A binder for this site on a DUF2283 domain-containing protein from the Terrabacteria group has to grip a surface that is largely polar. Its strands and an adjoining loop present carboxylates, basic side chains and hydroxyls, with only scattered hydrophobic groups, so much of the water displaced on binding must be paid for with new hydrogen bonds or ion pairs.

Target sequence: MKIRYFPDTDTLSIRLNDQPSTESEEVAPDVVIDFDADGGVVGLEIDLASSKVDLKALELSGFLTPAAISH

The starting binder is a 122-residue nanobody: QWQLVESGGGLVQAGGSLRLSCTASGFTVSDNNMGWYRQTAGNEREWVAFIYRAGFIIYADSVKGRFTISRDNAKNTVYLQMNSLKPEDTAVYYCATLVESRGRGRRGYLYWGQGTPVTVSS

Backbone model:
């Protein structure tokens, strides 16, 4: 799973896997879910994320391997 | 009206390079998920490279390390740089966009260009 904040567009993006999406749906204002051809969720994007998400705090637990932080 | 126009296809020797272009009109490439797909005769289209609107990029295993997707927002264009081409890369290459729904409960769908043929000779 990959999580990235894009400051230029104020978008928080979460990729559940490395599969392409074939459908997407805005399920709430500024929240888009990406689906694959089988209807499985492959990702989530939150627009205007600085007003919706505490970008200064992140808590991770229960992962099977240590999280990697990209530079 | 929405349009996707692919260009840059052609005949190239194995080990060579090509750069494909996909110019959009009627929408902004950086607001949409964009992808490159390819199709050989008698087969379904397969994805090769994909850029999500936010900026995440993914590649099919068969092209990883050889192909690079990019976009130029000023030209409203998506590129596919194809290096170290193999005869197995011979296909018609299609640019596609995932039309993103902006309304709650609306679904987007893949929209396709006309395709640009690529032939890699041995």

Numbering is sequential along each chain and follows no antibody scheme. All structures and binding outcomes here are computed predictions, and none is a measurement.

At the start, the binder's CDR2 lies across the target's strands and the loop from Asp18 to Ser21, while CDR3 follows target Ser21 to Glu26. Every replacement is in the binder, and each variant is built on and compared with the working design, meaning the best one so far.

The predicted effect of Arg53 to Asp on binding is strongly negative. In the starting design, this CDR2 arginine forms salt bridges with target Glu45 and Asp47. The variant cannot be placed on the target with confidence, but an aspartate here would presumably face repulsion from the same carboxylates.

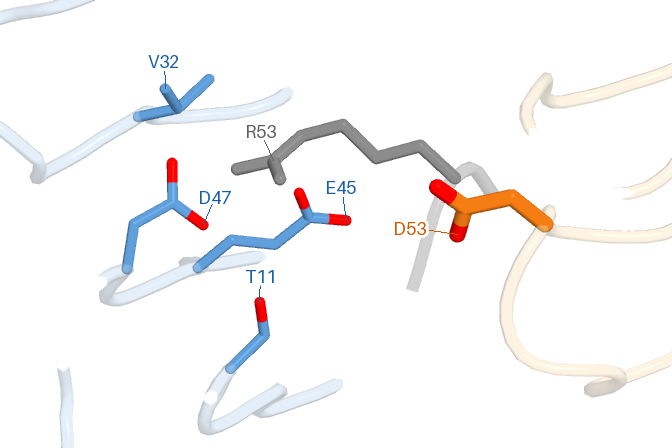
Arg53 to Asp near target Glu45 and Asp47, with the old side chain in gray, the new one in orange and target residues in blue. Each close-up shows one of several predicted models, with close polar atoms joined by dashes; the description keeps to bonds found in a majority of the models.

Under Ile58 to Asn together with Gly103 to Arg, modelled binding is worse. Ile58 in CDR2 rests against target Asp18, Gln19 and Pro20, and the backbone of Gly103 in CDR3 hydrogen-bonds to target Glu26. No reliable structure emerges, so lost nonpolar packing and lost loop flexibility both remain possible causes.

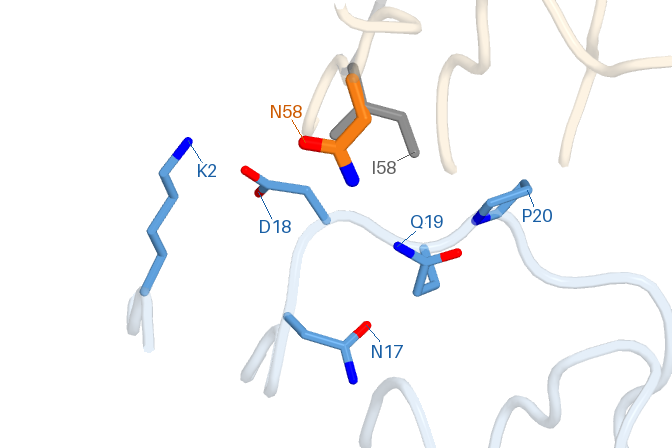
Ile58 to Asn beside target Asp18, Gln19 and Pro20.

For Ala54 to Ser with Ser101 to Asn, the predicted outcome is a gain of affinity. In CDR2, Ser54 keeps alanine's contact with target Phe6, adds Thr11, and hydrogen-bonds to Glu45, while its backbone bonds to Thr9 and Glu45. Binder Tyr52 also gains a bond to target Arg15. Position 101 in CDR3 only grazes target Glu26 before and after, so the contacts point toward the serine, although this pair cannot prove it. Both replacements enter the working design.

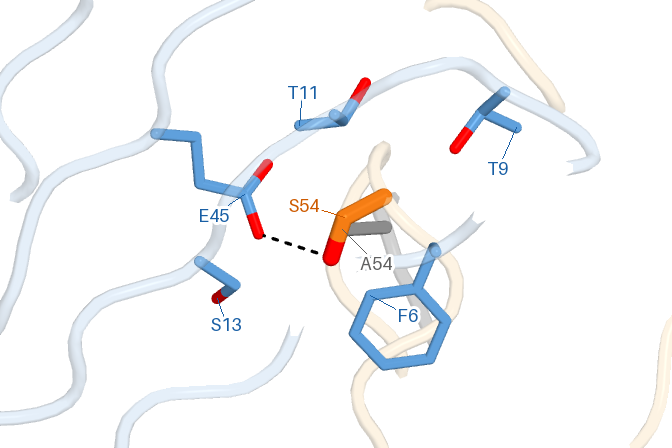
Ala54 to Ser among target Phe6, Thr9, Thr11 and Glu45.

Per the model, Tyr52 to His with Ser54 to Leu probably impairs recognition severely. Tyr52 in CDR2 lies against target Arg15, Ser21 and Asp34, and hydrogen-bonds to Arg15 and the backbone of Gln19 and Ser21. Histidine has a shorter reach, and leucine brings bulk without serine's hydroxyl. Either could disturb this network, but the variant's placement is too uncertain to tell.

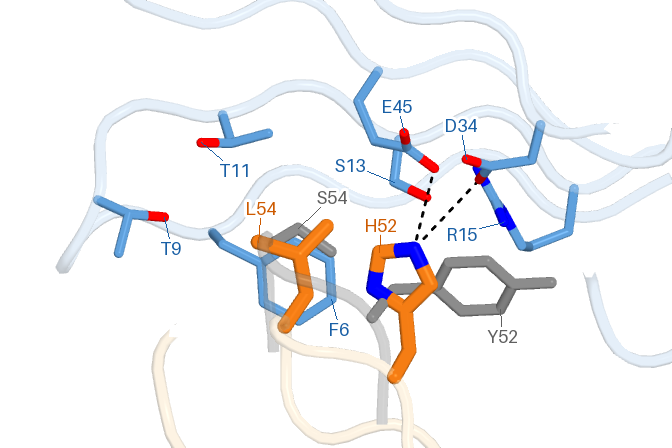
Tyr52 to His and Ser54 to Leu, with target Phe6, Arg15, Asp34 and Glu45.

Think of Phe50 to Trp as a downgrade to predicted binding. Either ring at this CDR2 position covers target Pro20, and the indole adds a hydrogen bond to target Ser21. Elsewhere, salt bridges from binder Arg53 to target Glu45 and from binder Arg102 to target Asp47 disappear. In this setting, fitting the larger ring may cost more than its new bond returns.

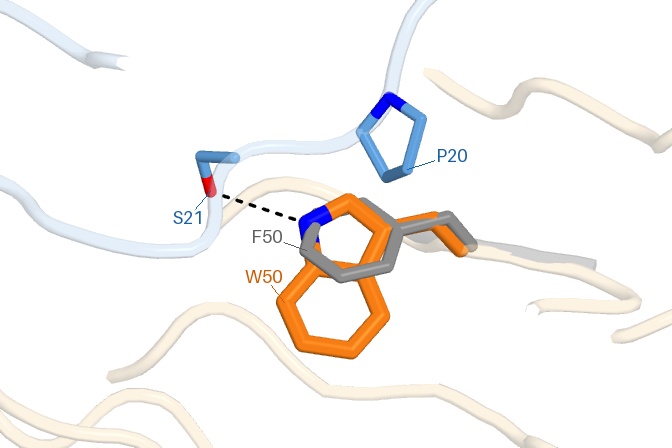
Phe50 to Trp beside target Pro20 and Ser21.

The computed consequence of Leu98 to His is strengthened binding. Like leucine, this CDR3 histidine lies along target Ser21, Thr22, Glu23 and Ser24, but it also hydrogen-bonds to Ser21. A polar ring plausibly suits this hydroxyl-rich stretch better than a hydrocarbon. Binder Asn33 gains a bond to target Ser24, and binder Phe50 and Glu100 gain packing against target Ser21 and Ser24, respectively. Although binder Arg102 and Arg107 lose salt bridges, His98 is carried forward.

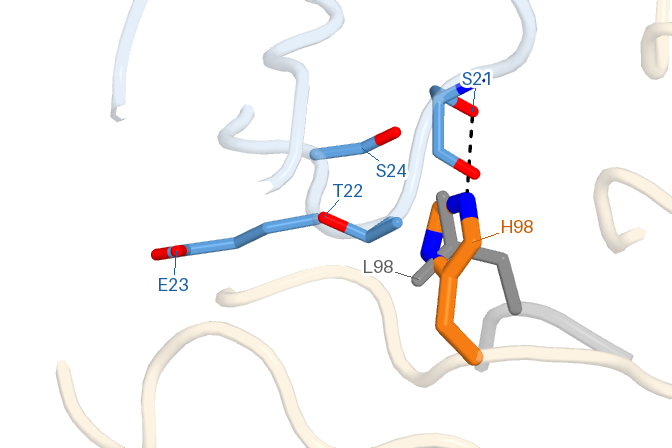
Leu98 to His along target Ser21, Thr22, Glu23 and Ser24.

The effect of Phe50 to Asn on modelled binding is strongly negative. Asparagine bonds to the backbone of target Ser21 but gives up the ring's packing against Pro20 and Ser21. Binder Asn33 and Tyr52 lose hydrogen bonds too. Proline rings pair well with aromatic faces, and a small amide appears to be a poor substitute.

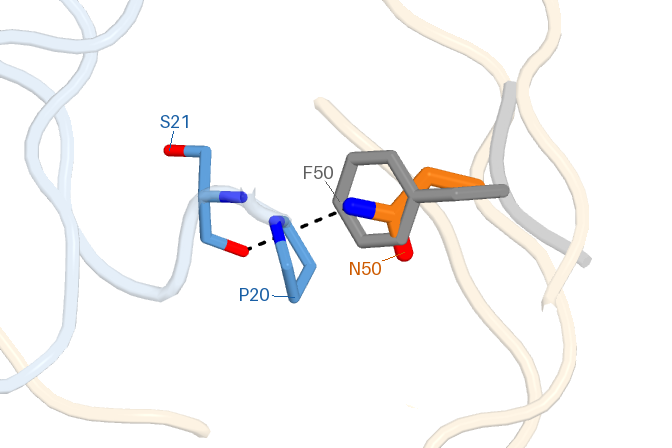
Phe50 to Asn near target Pro20 and Ser21.

Under Phe50 to Gly plus Phe56 to Tyr, binding is expected to be much worse. Glycine makes no lasting contact where the ring covered target Pro20. Phe56 in CDR2 spans target Lys2, Arg4, Phe6, Ser13 and Arg15, whereas tyrosine lets go of Arg4 and Ser13. Losing the ring at 50 may be enough to explain the result, but the tyrosine's share is unknown.

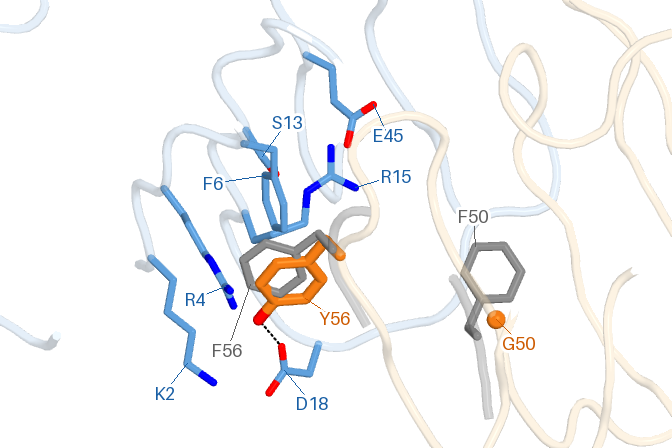
Phe56 to Tyr and Phe50 to Gly, with target Lys2, Arg4, Phe6, Ser13 and Arg15.

For Phe50 to Trp, now in the presence of His98, the prediction is essentially unchanged affinity. The indole again covers target Pro20 and bonds to Ser21, this time with no salt bridges lost elsewhere. Tolerance for the larger ring thus seems to depend on the surrounding sequence. The working design keeps Phe50.

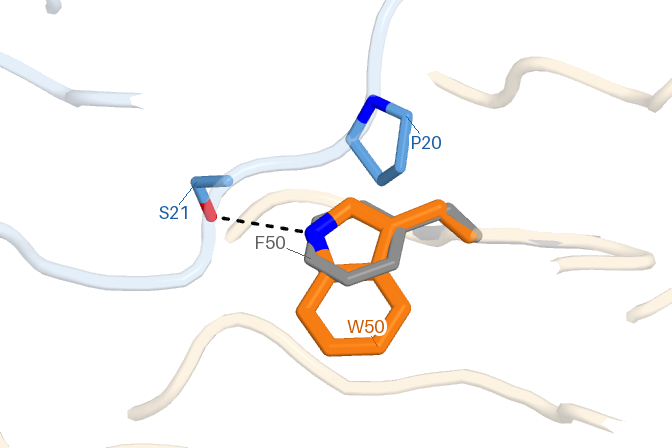
Phe50 to Trp, shown with target Pro20 and Ser21.

Per the model, Val99 to Leu probably leaves recognition intact. This CDR3 valine only brushes target Ser24, and leucine has no persistent contact, which suggests that the side chain matters little to the interface. The bond from binder Asn33 to target Ser24 is lost without evident cost. Val99 stays.

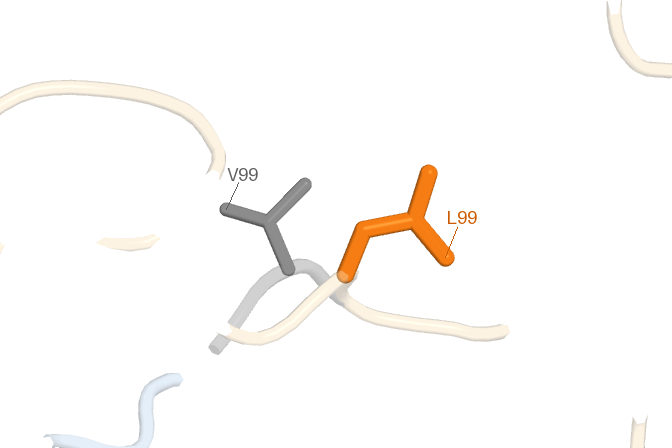
Val99 to Leu, with no target residue close enough to draw.

Think of Tyr52 to Thr as a major downgrade to predicted binding. Threonine still touches target Arg15 and finds a hydrogen bond to Glu45, but it no longer reaches Gln19, Ser21 or Asp34. Binder Ser54 also loses its backbone bonds to target Thr9 and Glu45. The long phenol side chain probably both ties into the target loop and helps seat CDR2.

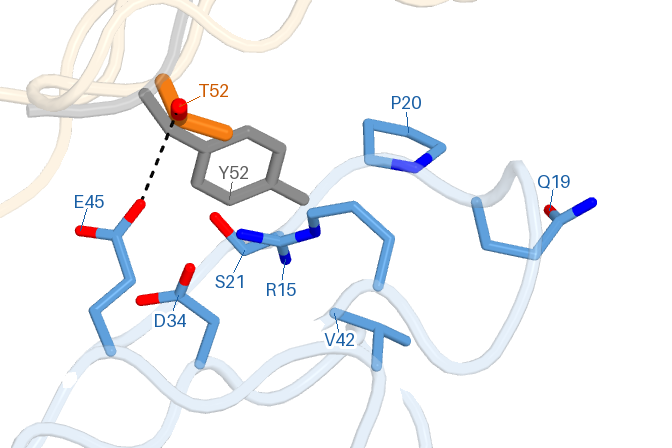
Tyr52 to Thr among target Arg15, Gln19, Ser21, Asp34 and Glu45.

The expected consequence of Phe56 to Ser with Glu100 to Tyr is weakened binding. Of the broad patch under Phe56, serine retains only target Phe6. In CDR3, Tyr100 keeps contact with target Ser24 and Val32 and lies against Glu26, removing a close approach of like charges. However, binder Asn101 loses its backbone pairing with target Ser24 and Glu26, so either replacement could contribute to the decline.

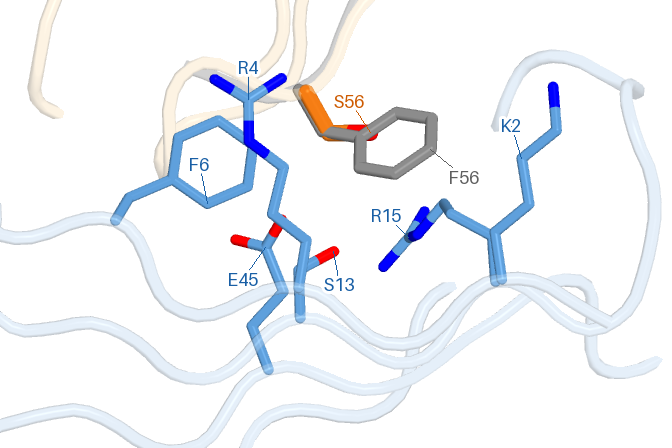
Phe56 to Ser over target Lys2, Arg4, Phe6, Ser13 and Arg15.

The computed effect of Ser54 to Ala on binding is negative. Alanine still touches target Phe6 and Thr11, but the hydrogen bonds to Thr9 and Glu45 vanish, as does the bond from binder Tyr52 to target Arg15. Because Asn101 remains, this reversion isolates the serine and supports the idea that its hydroxyl helps organize the local polar contacts.

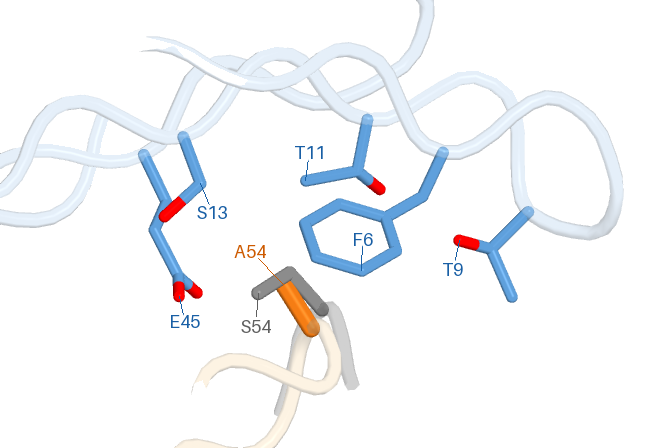
Ser54 to Ala near target Phe6, Thr9, Thr11 and Glu45.

Under Phe56 to Val, predicted binding is much worse. Valine holds on to target Phe6 and Arg15 but falls short of Lys2, Arg4 and Ser13, and binder Ser54 loses contacts with target Thr9 and Thr11. Hydrophobicity alone seems insufficient here. A broad, flat ring is better shaped to meet both an aromatic neighbour and long basic side chains.

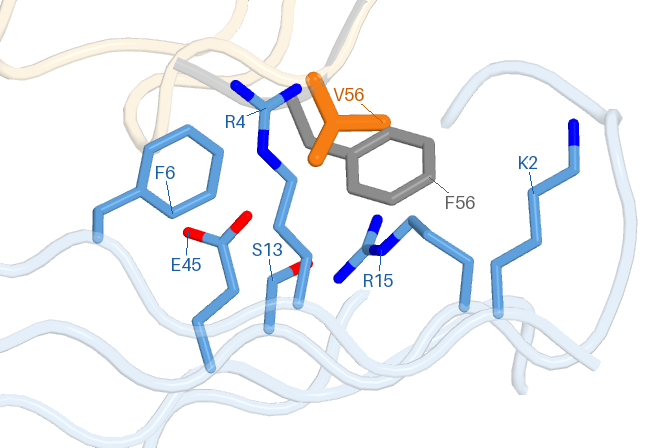
Phe56 to Val with target Lys2, Arg4, Phe6, Ser13 and Arg15.

For Tyr52 to Asn with Arg107 to Val, the predicted outcome is a large loss of affinity. Asparagine trades the tyrosine's whole network for a bond to target Glu45, and binder Arg53 loses its salt bridge to that residue. Position 107 in CDR3 is by now peripheral, skimming target Glu23 with either side chain. The resemblance to the threonine variant makes position 52 the likelier cause, though it is not isolated here.

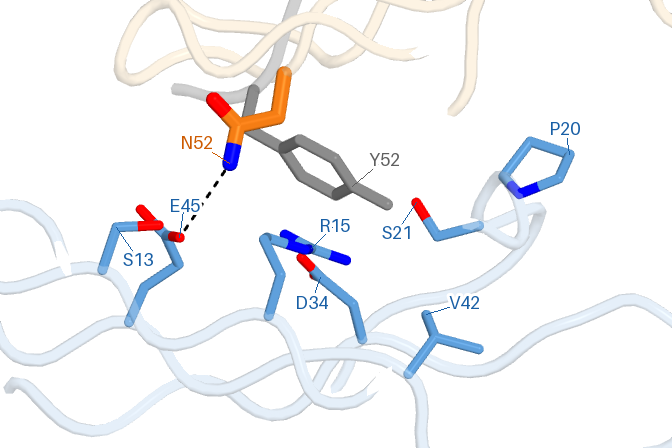
Tyr52 to Asn among target Arg15, Ser21, Asp34 and Glu45.

Per the model, Asn33 to Thr with Ser54 to Trp probably impairs recognition greatly. Asn33 in CDR1 hydrogen-bonds to target Ser21, Ser24 and Asp34, while threonine keeps no stable contact. Trp54 spreads over target Phe6, Thr11, Ser13, Arg15 and Glu45 and bonds to Ser13, but it lacks serine's hydrogen bonds, and binder Tyr52 parts from target Arg15. Crowding by the indole and loss of the amide may both matter.

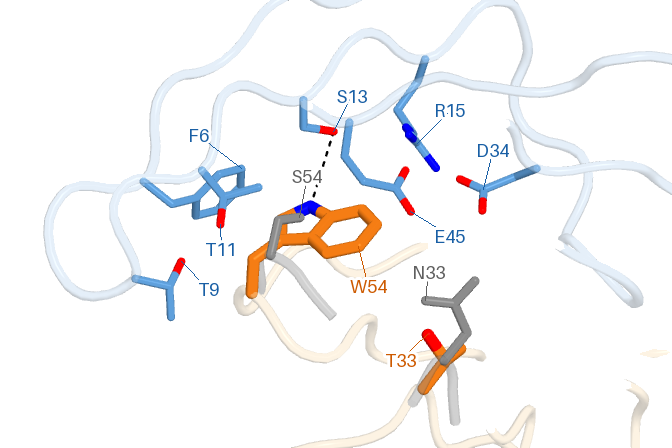
Ser54 to Trp and Asn33 to Thr, with target Phe6, Ser13, Arg15, Asp34 and Glu45.

Think of Arg53 to Pro as a steep downgrade to modelled binding. The salt bridges to target Glu45 and Asp47 give way to glancing contact with Thr9 and Glu45, and binder Phe50, Tyr52 and Ile58 each lose some packing against the target loop. Proline may distort CDR2, but what it shares with the earlier aspartate is the loss of positive charge.

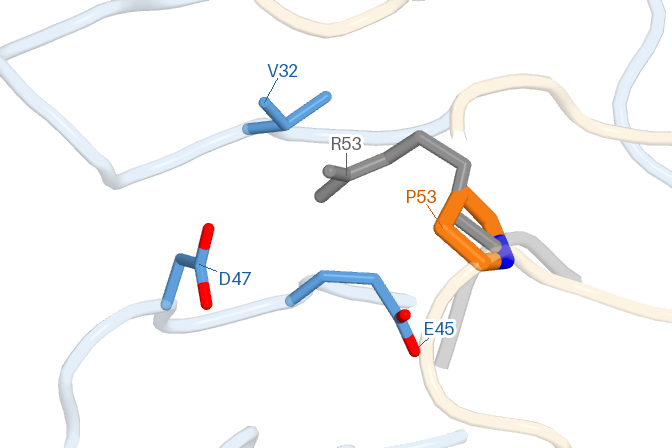
Arg53 to Pro near target Val32, Glu45 and Asp47.

The predicted consequence of Tyr52 to Ile with Leu110 to Asn is greatly weakened binding. Isoleucine cannot supply the tyrosine's side-chain hydrogen bonds, and asparagine puts a polar group where the CDR3 leucine rests on target Thr22. Without a trustworthy structure the two effects cannot be separated, although the result agrees with the other replacements of Tyr52.

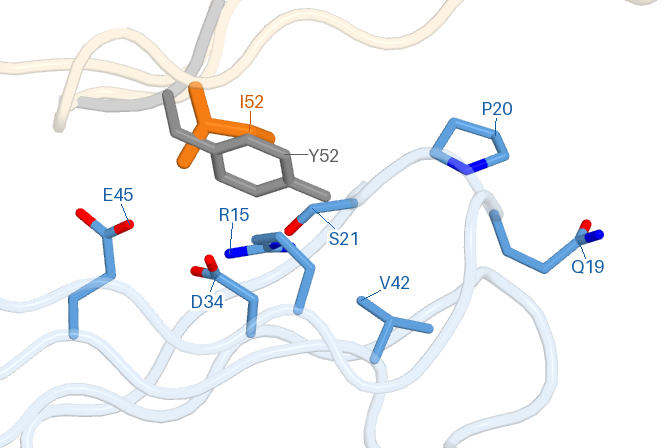
Tyr52 to Ile with target Arg15, Gln19, Ser21 and Asp34.

The expected effect of Leu110 to Phe on binding is neutral. Both side chains lean on target Thr22, suggesting that either hydrophobic shape serves. The bond from binder Asn33 to target Ser24 again drops out with no clear penalty, and the working design retains leucine.

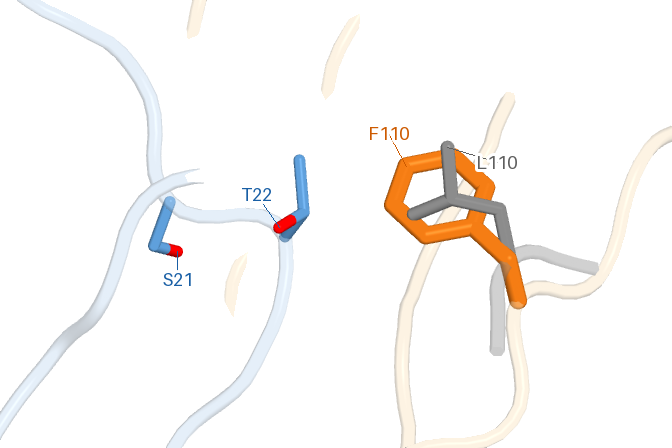
Leu110 to Phe beside target Ser21 and Thr22.

The best design overall carries Ala54 to Ser, Leu98 to His and Ser101 to Asn. It is predicted to bind far better than the starting nanobody, with moderate confidence in the modelled interface.

Its sequence is: QWQLVESGGGLVQAGGSLRLSCTASGFTVSDNNMGWYRQTAGNEREWVAFIYRSGFIIYADSVKGRFTISRDNAKNTVYLQMNSLKPEDTAVYYCATHVENRGRGRRGYLYWGQGTPVTVSS

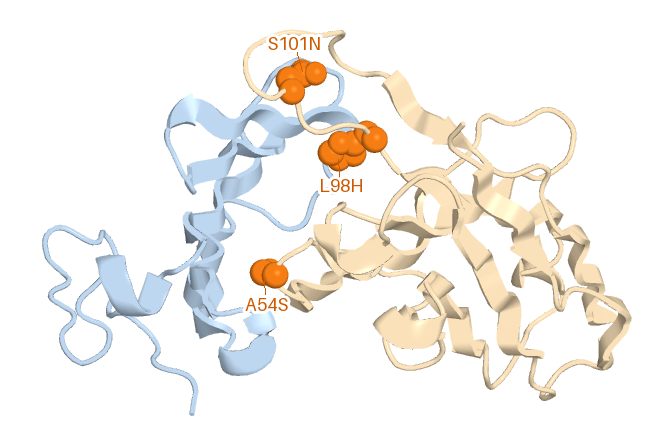
The whole final complex, with the target in pale blue, the binder in pale orange and the side chains that differ from the start as orange spheres.

Against this target, the predictions favor an interface carried by the binder's CDR2. That means an aromatic ring at 50 over target Pro20, tyrosine at 52 to reach target Arg15 and the loop backbone, and arginine at 53 facing target Glu45 and Asp47. They also favor a small hydroxyl-bearing serine at 54 beside target Glu45, and phenylalanine at 56 across the patch around target Phe6.

In CDR3, the preference is for histidine at 98, combining packing with a hydrogen bond to target Ser21. Binder Asn33, Ile58 and the backbone pairing of Asn101 look worth keeping, although none is tested alone, while positions 99 and 110 accept the hydrophobic alternatives tried. The predictions argue against shrinking the CDR2 aromatics, removing the positive charge at 53 and, less certainly, adding bulk at 54. A new hydrogen bond is favored when it comes with the existing packing preserved.